Designing a minibinder against a tetratricopeptide repeat protein from Schlegelella aquatica

Target sequence: MPPASLLPTVRWSAAVLVLALCGGALPARADESAQVQALLRQGQTAEALLRVERALAQQPTDHRLRFLKGVVLAEQGKSSEAIALFSQLVQERPELPEPYNNLGVVLAQSGQLDKARAAFEMAVRLKPDYATAHENLGDVHAKLAAQSYGRAADLSPGQPGVTAKLEAARKLASGRVTALPPSGAR

Starting minibinder: MPLTREEELEAKLRALDAEIDELEERSQRRRARGGGGDAALDAALDIFEAFEARVERYETEEELRRLRAR

This is the structural model for those sequences.
């Protein structure tokens, strides 16, 4: 027995029209995201940016595409633009933890460690089991410690205790596995 | 035999929760293995995919809420 196929013609027509007018509910954004990700993995970050910007021209309020553009900008080393984009996302969707995490990453890459710490703290507050954000927060604390020990070493050269602390903090902060993603343009 | 719309949305929410957990674990594994910039990009794209799933989860919750209010 086939399921009852009542065609609520008026209701379906209105729903289709509303979806088309809103633009953000169409599945076309999934195809665009996959294409941008593929370009990034191929190292074609400039083409990835053009692609995501073209997709956003069609769906300018799509938070997924805006997040992805932030990733592309960060991969290009355009930290100021990535910061601005993730900052807009956290302002519009302050309940979502991932934009705070990525905002913290690009802030740390640009040397704004105190702001990075605050962003990671928000990510873990929103999602207490967010292991990535906790590790990033630890990395930022290690970088802040290295900063302070560096200043102490500059003021008191040849202090072996401070030098040892500085080396330990730098090693922890610069570990490839726990380090912030590289800011290399691709 | 077909699921109701409510049951479909509830199953979708469970699937999205499992997907988000899996993506976070995969991102952590990729970060832990290292491998330089390629591993870091893959981990960042896992976070993006988790964000995509979280937005879809929010939209699915809203649809379920509207359905239950009818």

All structures and effects described here come from computation, and none has been measured by experiment.

1. What happens when the binder takes A32R and E52D? A32 has no lasting contact with the target, while E52 hydrogen-bonds to target S33 and lies against target R64. Prediction: affinity decreases, so the starting sequence remains the working design. R32 finds no partner. D52 forms a salt bridge with R64, and binder E49 gains a hydrogen bond to target Q37, but the bond to S33 is lost, perhaps because aspartate is too short to reach.

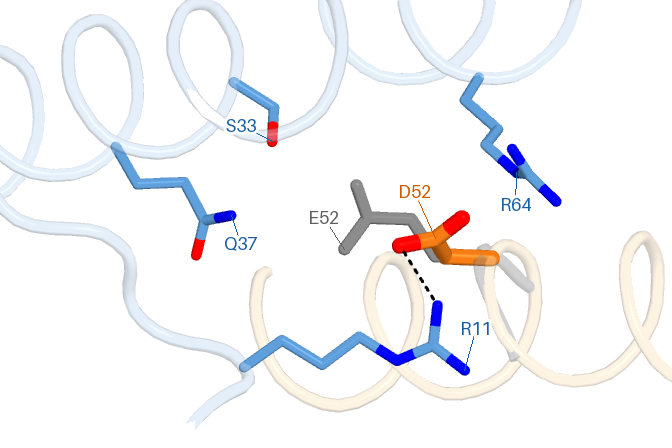
E52D with target S33, Q37 and R64; in the close-ups, old side chains are gray, new ones orange and target residues blue. Dashes in these pictures mark polar contacts in a single prediction; the discussion ignores those that don't recur across predictions.

2. How does a mutant with G35A and F51Y fare? G35 sits in a binder loop without a partner, and F51, on helix 2, nestles among target H63, R64, F67, L96, E98 and P99. Prediction: affinity falls. Y51 keeps the same neighbors and A35 adds none, but the binder repositions, bringing its Y58 against target E95. The added hydroxyl may be hard to accommodate in so enclosed a site.

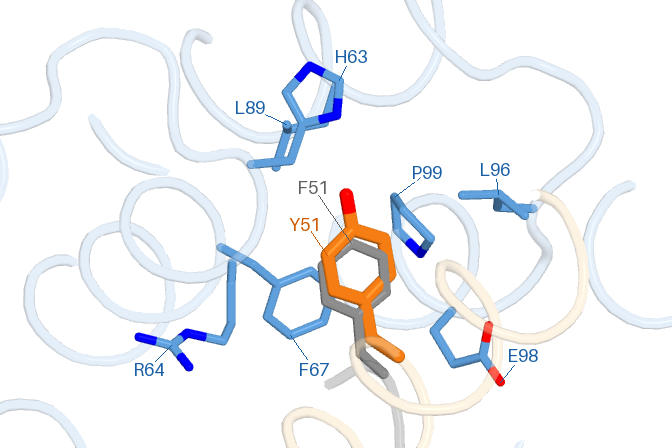
F51Y among target H63, R64, F67, L96, E98 and P99.

3. What do R31N and E52Q do together? Binder R31 makes a salt bridge with target E135 and a hydrogen bond to target N136, and E52 bonds to target S33. Prediction: affinity drops. N31 loses hold of the target, and Q52 still rests on target R64 but gives up S33. Both substitutions remove a charge and a polar link, so either could be responsible.

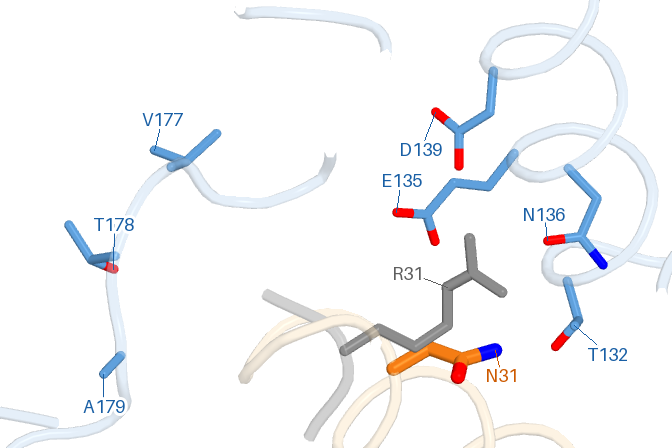
R31N near target T132, E135, N136 and D139.

4. Where do A50G and E56R lead? Both positions are on binder helix 2, where A50 grazes target E98 and E56 grazes target R64. Prediction: affinity falls sharply. The complex can no longer be modelled reliably, so its contacts offer no explanation. In general, glycine destabilizes a helix, and an arginine near R64 could be repelled.

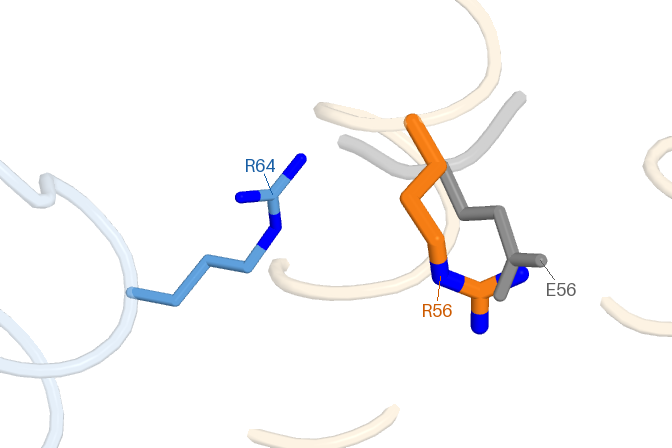
E56R beside target R64.

5. What is the effect of Q28M with G35P? Q28, on binder helix 1, lies against target A131 and hydrogen-bonds to target T132 and E135, while G35 has no partner. Prediction: affinity rises, and this mutant becomes the working design. M28 trades the hydrogen bonds for nonpolar contact with A131 and T132, and P35 meets target R176. Binder K12, E19 and Y58 pick up target V18, A14 and E95, respectively, while binder E24 leaves target Y130. Methionine may suit the small side chains beneath it, and proline may stiffen the loop, but their contributions cannot be separated.

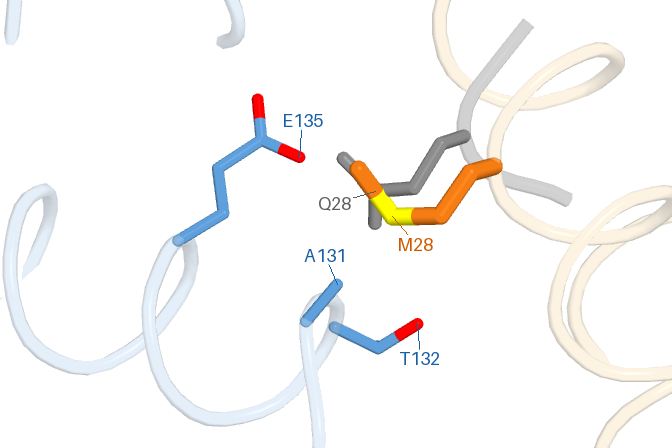
Q28M with target A131, T132 and E135.

6. How does the working design respond to E19R and E49Q? Binder E19 hydrogen-bonds to the backbone of target A14, and E49 only brushes target Q37 and R41. Prediction: affinity increases, and both substitutions are carried forward. Q49 hydrogen-bonds to Q37, whereas R19 has no regular partner. Binder E24 returns to target Y130, M28 reaches target E135, and K12 leaves target V18. The amide pairing with Q37 plausibly helps, although it is never tested alone.

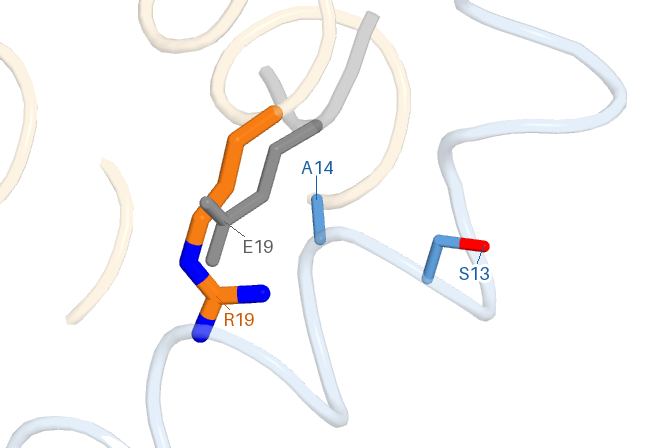
E19R near target S13 and A14.

7. What follows from A15V and I47A? Binder A15 does not engage the target, and I47 leans on target E98. Prediction: affinity declines. V15 stays out of contact, and A47 only skims target F67, E98, N101, N102 and Y130. The binder settles differently, with A44 against target V71, A50 against E98 and R31 against target E135. Alanine probably leaves empty some of the space that isoleucine fills.

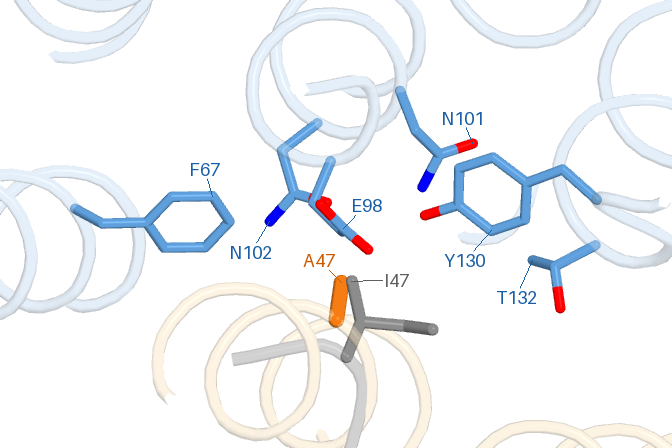
I47A among target F67, E98, N101, N102, Y130 and T132.

8. What about M28R combined with I47N? Binder M28 covers target A131, T132 and E135, and I47 rests on target E98. Prediction: affinity decreases. R28 makes only glancing contact with A131 and T132 and forms no salt bridge with E135. N47 stays on E98 and adds hydrogen bonds to target N102 and Y130. Those bonds may not repay the cost of stripping water from polar groups, or the loss may lie at position 28.

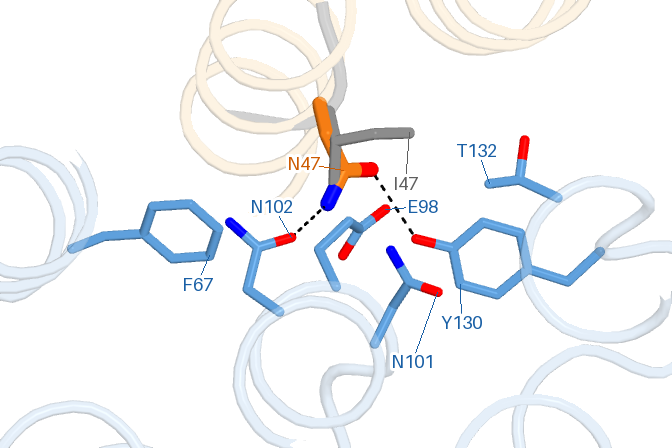
I47N with target E98, N102, Y130 and neighboring residues.

9. How do A50E and E59K affect the complex? Binder A50 lies at the edge of target E98, and E59 forms a salt bridge with target R64. Prediction: affinity falls steeply. E50 brings a negative charge up to E98, and K59 loses the bridge. The binder moves, its E24 leaving target Y130 and its M28 leaving target T132. New repulsion together with lost attraction is the likely cause.

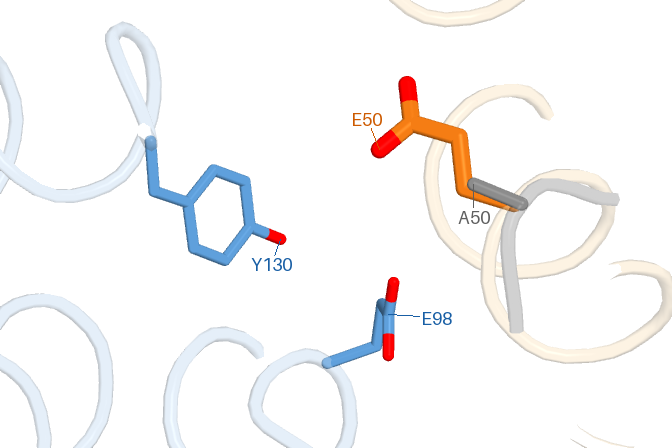
A50E near target E98 and Y130.

10. What comes of R30H, D38Q and A44T? None of these binder positions has a persistent target contact in the working design. Prediction: affinity rises, and all three substitutions join the working design. T44 now rests against target V71, Q38 brushes target R41, and H30 has no partner, while binder M28 slips off target E135. Threonine's methyl group may fill a gap beside the valine, though the gain belongs to the trio as a whole.

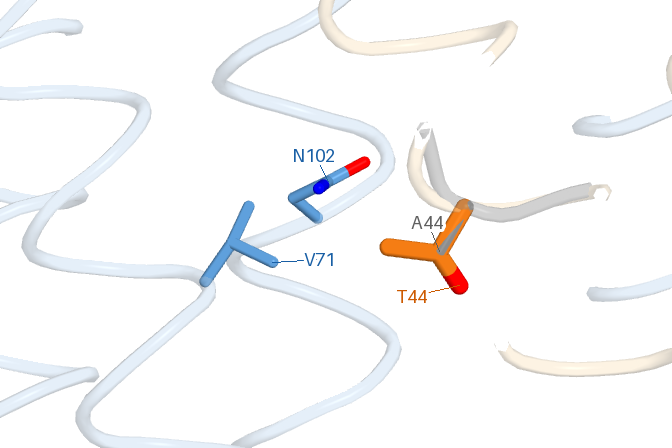
A44T with target V71 and N102.

11. What changes with P35A and R54E? Binder P35 lightly contacts target S174. R54 stretches along target L96, P97 and E98, forming a salt bridge with E98 despite the nearby positive charge of target K127. Prediction: affinity decreases greatly. E54 loses those contacts and sets its own negative charge near E98, while A35 just grazes target R176. The charge reversal probably dominates, echoing the mutant with glutamate at position 50.

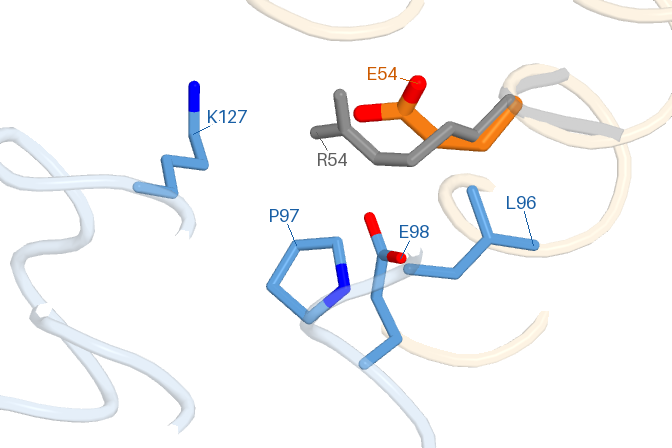
R54E with target L96, P97, E98 and K127.

12. How does the pair T44R and I47D perform? Binder T44 touches target V71, and I47 now lies against both E98 and T132 of the target. Prediction: affinity goes down. R44 keeps V71 and adds a salt bridge to target E75. D47 hydrogen-bonds to target N101 but gives up isoleucine's contacts. New polar links again fail to bring a gain, possibly because a carboxylate is costly to bury near E98.

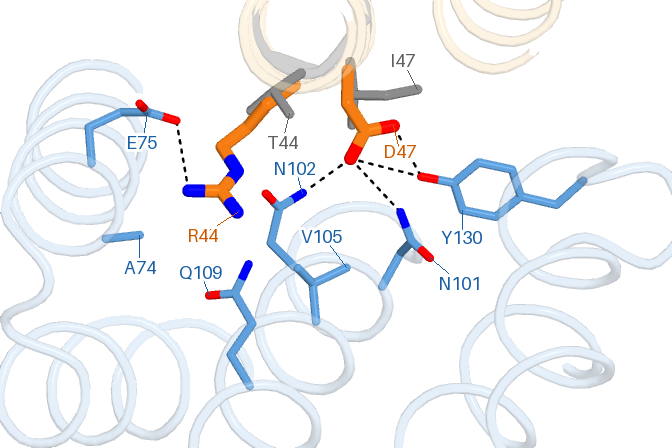
I47D and T44R with target E75, N101, N102 and surrounding residues.

13. What results from L41V, F48Y and F51G? Binder L41 contacts target L40, R41 and E75; F48 sits among target Q37, R64, F67 and L68; and F51 occupies the adjoining site reaching from target H63 to P99. Prediction: affinity drops severely. No dependable bound arrangement emerges. Removing the ring at 51 would leave a cavity and loosen the helix, but the other two substitutions may contribute as well.

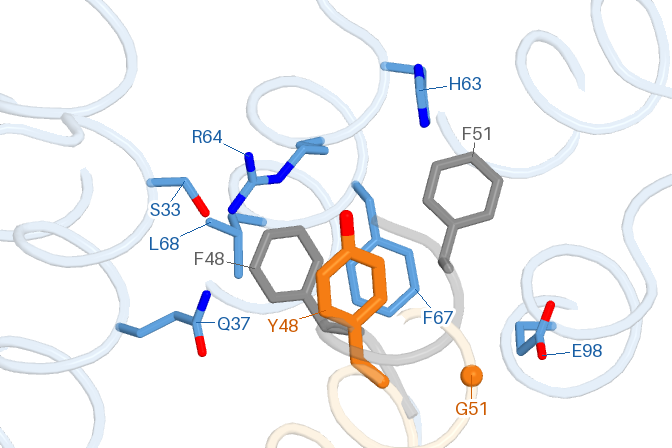
F48Y and F51G with target Q37, H63, R64, F67, L68 and nearby residues.

14. What if the binder carries M28I and E52I? M28 lies across target A131 and T132, and E52 bonds to target S33 while touching target R64. Prediction: affinity falls. I28 hardly reaches its two neighbors, suggesting that methionine's shape matters as well as its nonpolar character. I52 keeps R64 but, like aspartate and glutamine before it, makes no bond to S33.

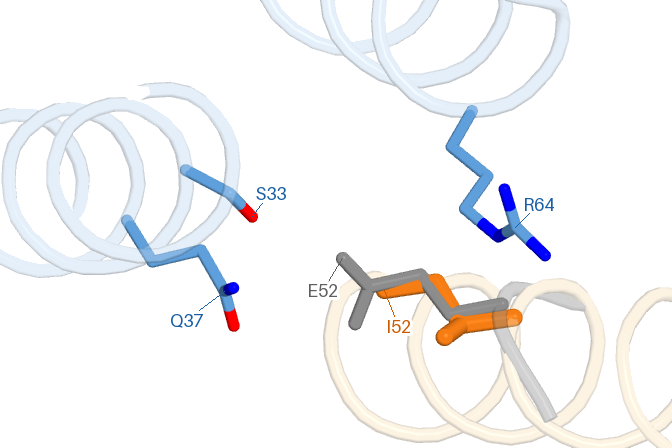
E52I with target S33, Q37 and R64.

15. How do M1S, A15G and F48W play out? Binder M1 and A15 have no target partners, while F48 fits against target Q37, R64, F67 and L68. Prediction: affinity decreases. S1 and G15 remain unengaged. W48 keeps Q37, F67 and L68, hydrogen-bonds to the R64 backbone and extends to target S33. Binder I47 gains target Y130, but E52 loses its bond to S33. The larger ring may crowd that bond out, and glycine may weaken helix 1.

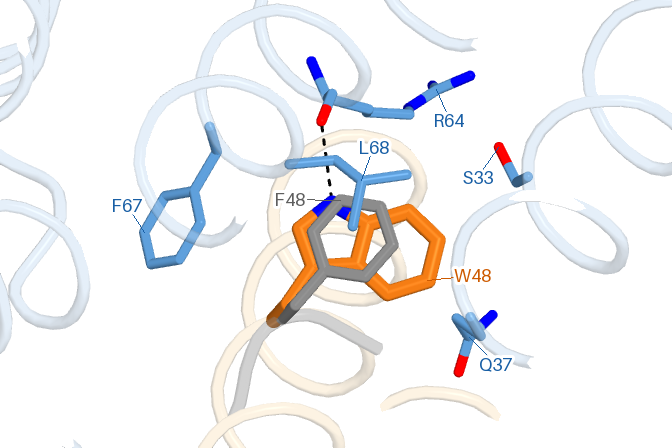
F48W among target S33, Q37, R64, F67 and L68.

16. What is the outcome of R31H, D42E and I47V? Binder R31 touches target T132, pairs with E135 and bonds to N136; D42 forms a salt bridge with target R41; and I47 spans target E98 and T132. Prediction: affinity declines. E42 preserves its bridge. H31 hydrogen-bonds to E135 and N136 without a salt bridge, and neither H31 nor V47 holds T132. The shorter side chains at 31 and 47 are the likelier culprits.

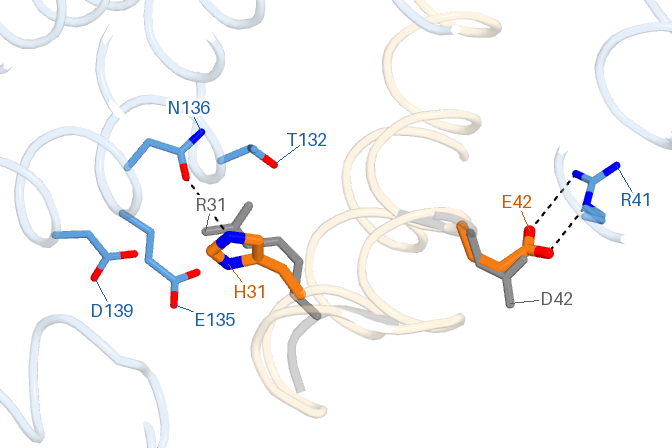
R31H and D42E with target R41, T132, E135 and N136.

17. What do R19K and V55S bring? Binder R19 has no regular partner, and V55 sits against target R64. Prediction: affinity falls. K19 is similarly unengaged, while S55 leaves R64 to hydrogen-bond with target H63, and binder Y58 gains target E95. Valine's nonpolar contact with the arginine may be worth more than the new bond.

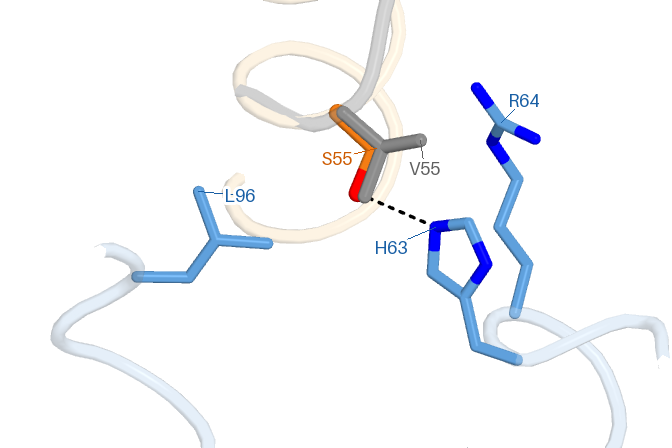
V55S with target H63, R64 and L96.

The best design overall is mutant 10, whose predicted affinity is far above that of the start and whose interface is modelled with confidence. It carries E19R, Q28M, R30H, G35P, D38Q, A44T and E49Q.

Final sequence: MPLTREEELEAKLRALDARIDELEERSMRHRARGPGGQAALDATLDIFQAFEARVERYETEEELRRLRAR

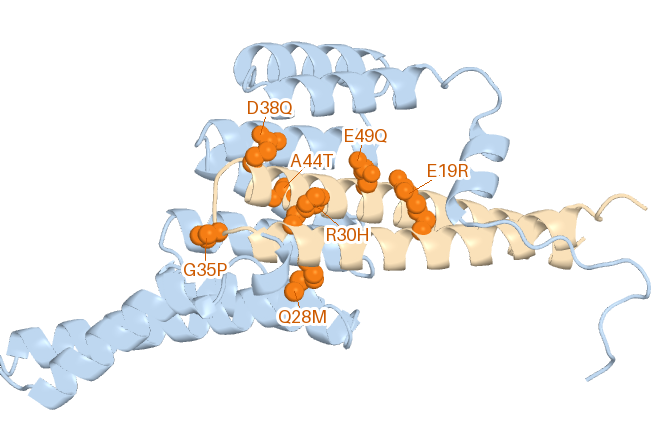
The final complex, with the target pale blue, the binder pale orange and side chains that differ from the start shown as orange spheres.

What does this target want from a binder? Since substitutions always come in groups, preferences at single positions are inferences. The predictions favor a nonpolar face on binder helix 2, centered on phenylalanines at 48 and 51 around target F67 and R64. Isoleucine at 47 covers target E98 and T132, threonine at 44 meets V71, and valine at 55 lies on R64, with binder L41 and L45 extending the face toward target R41. On helix 1, methionine at 28 suits target A131 and T132.

Around this face, the predictions favor matched polar partners: binder R31 with target E135 and N136, R54 with target E98, E59 with target R64, an acid at 42 with target R41, Q49 with target Q37, and E52 with target S33.

They disfavor acidic residues near target E98, at binder positions 47, 50 or 54, and positive residues near target R64, at 56 or 59. Mutants that put glycine into a helix, alter either central ring, shrink I47 or trade close nonpolar contact at 47 or 55 for a hydrogen bond also lose predicted affinity.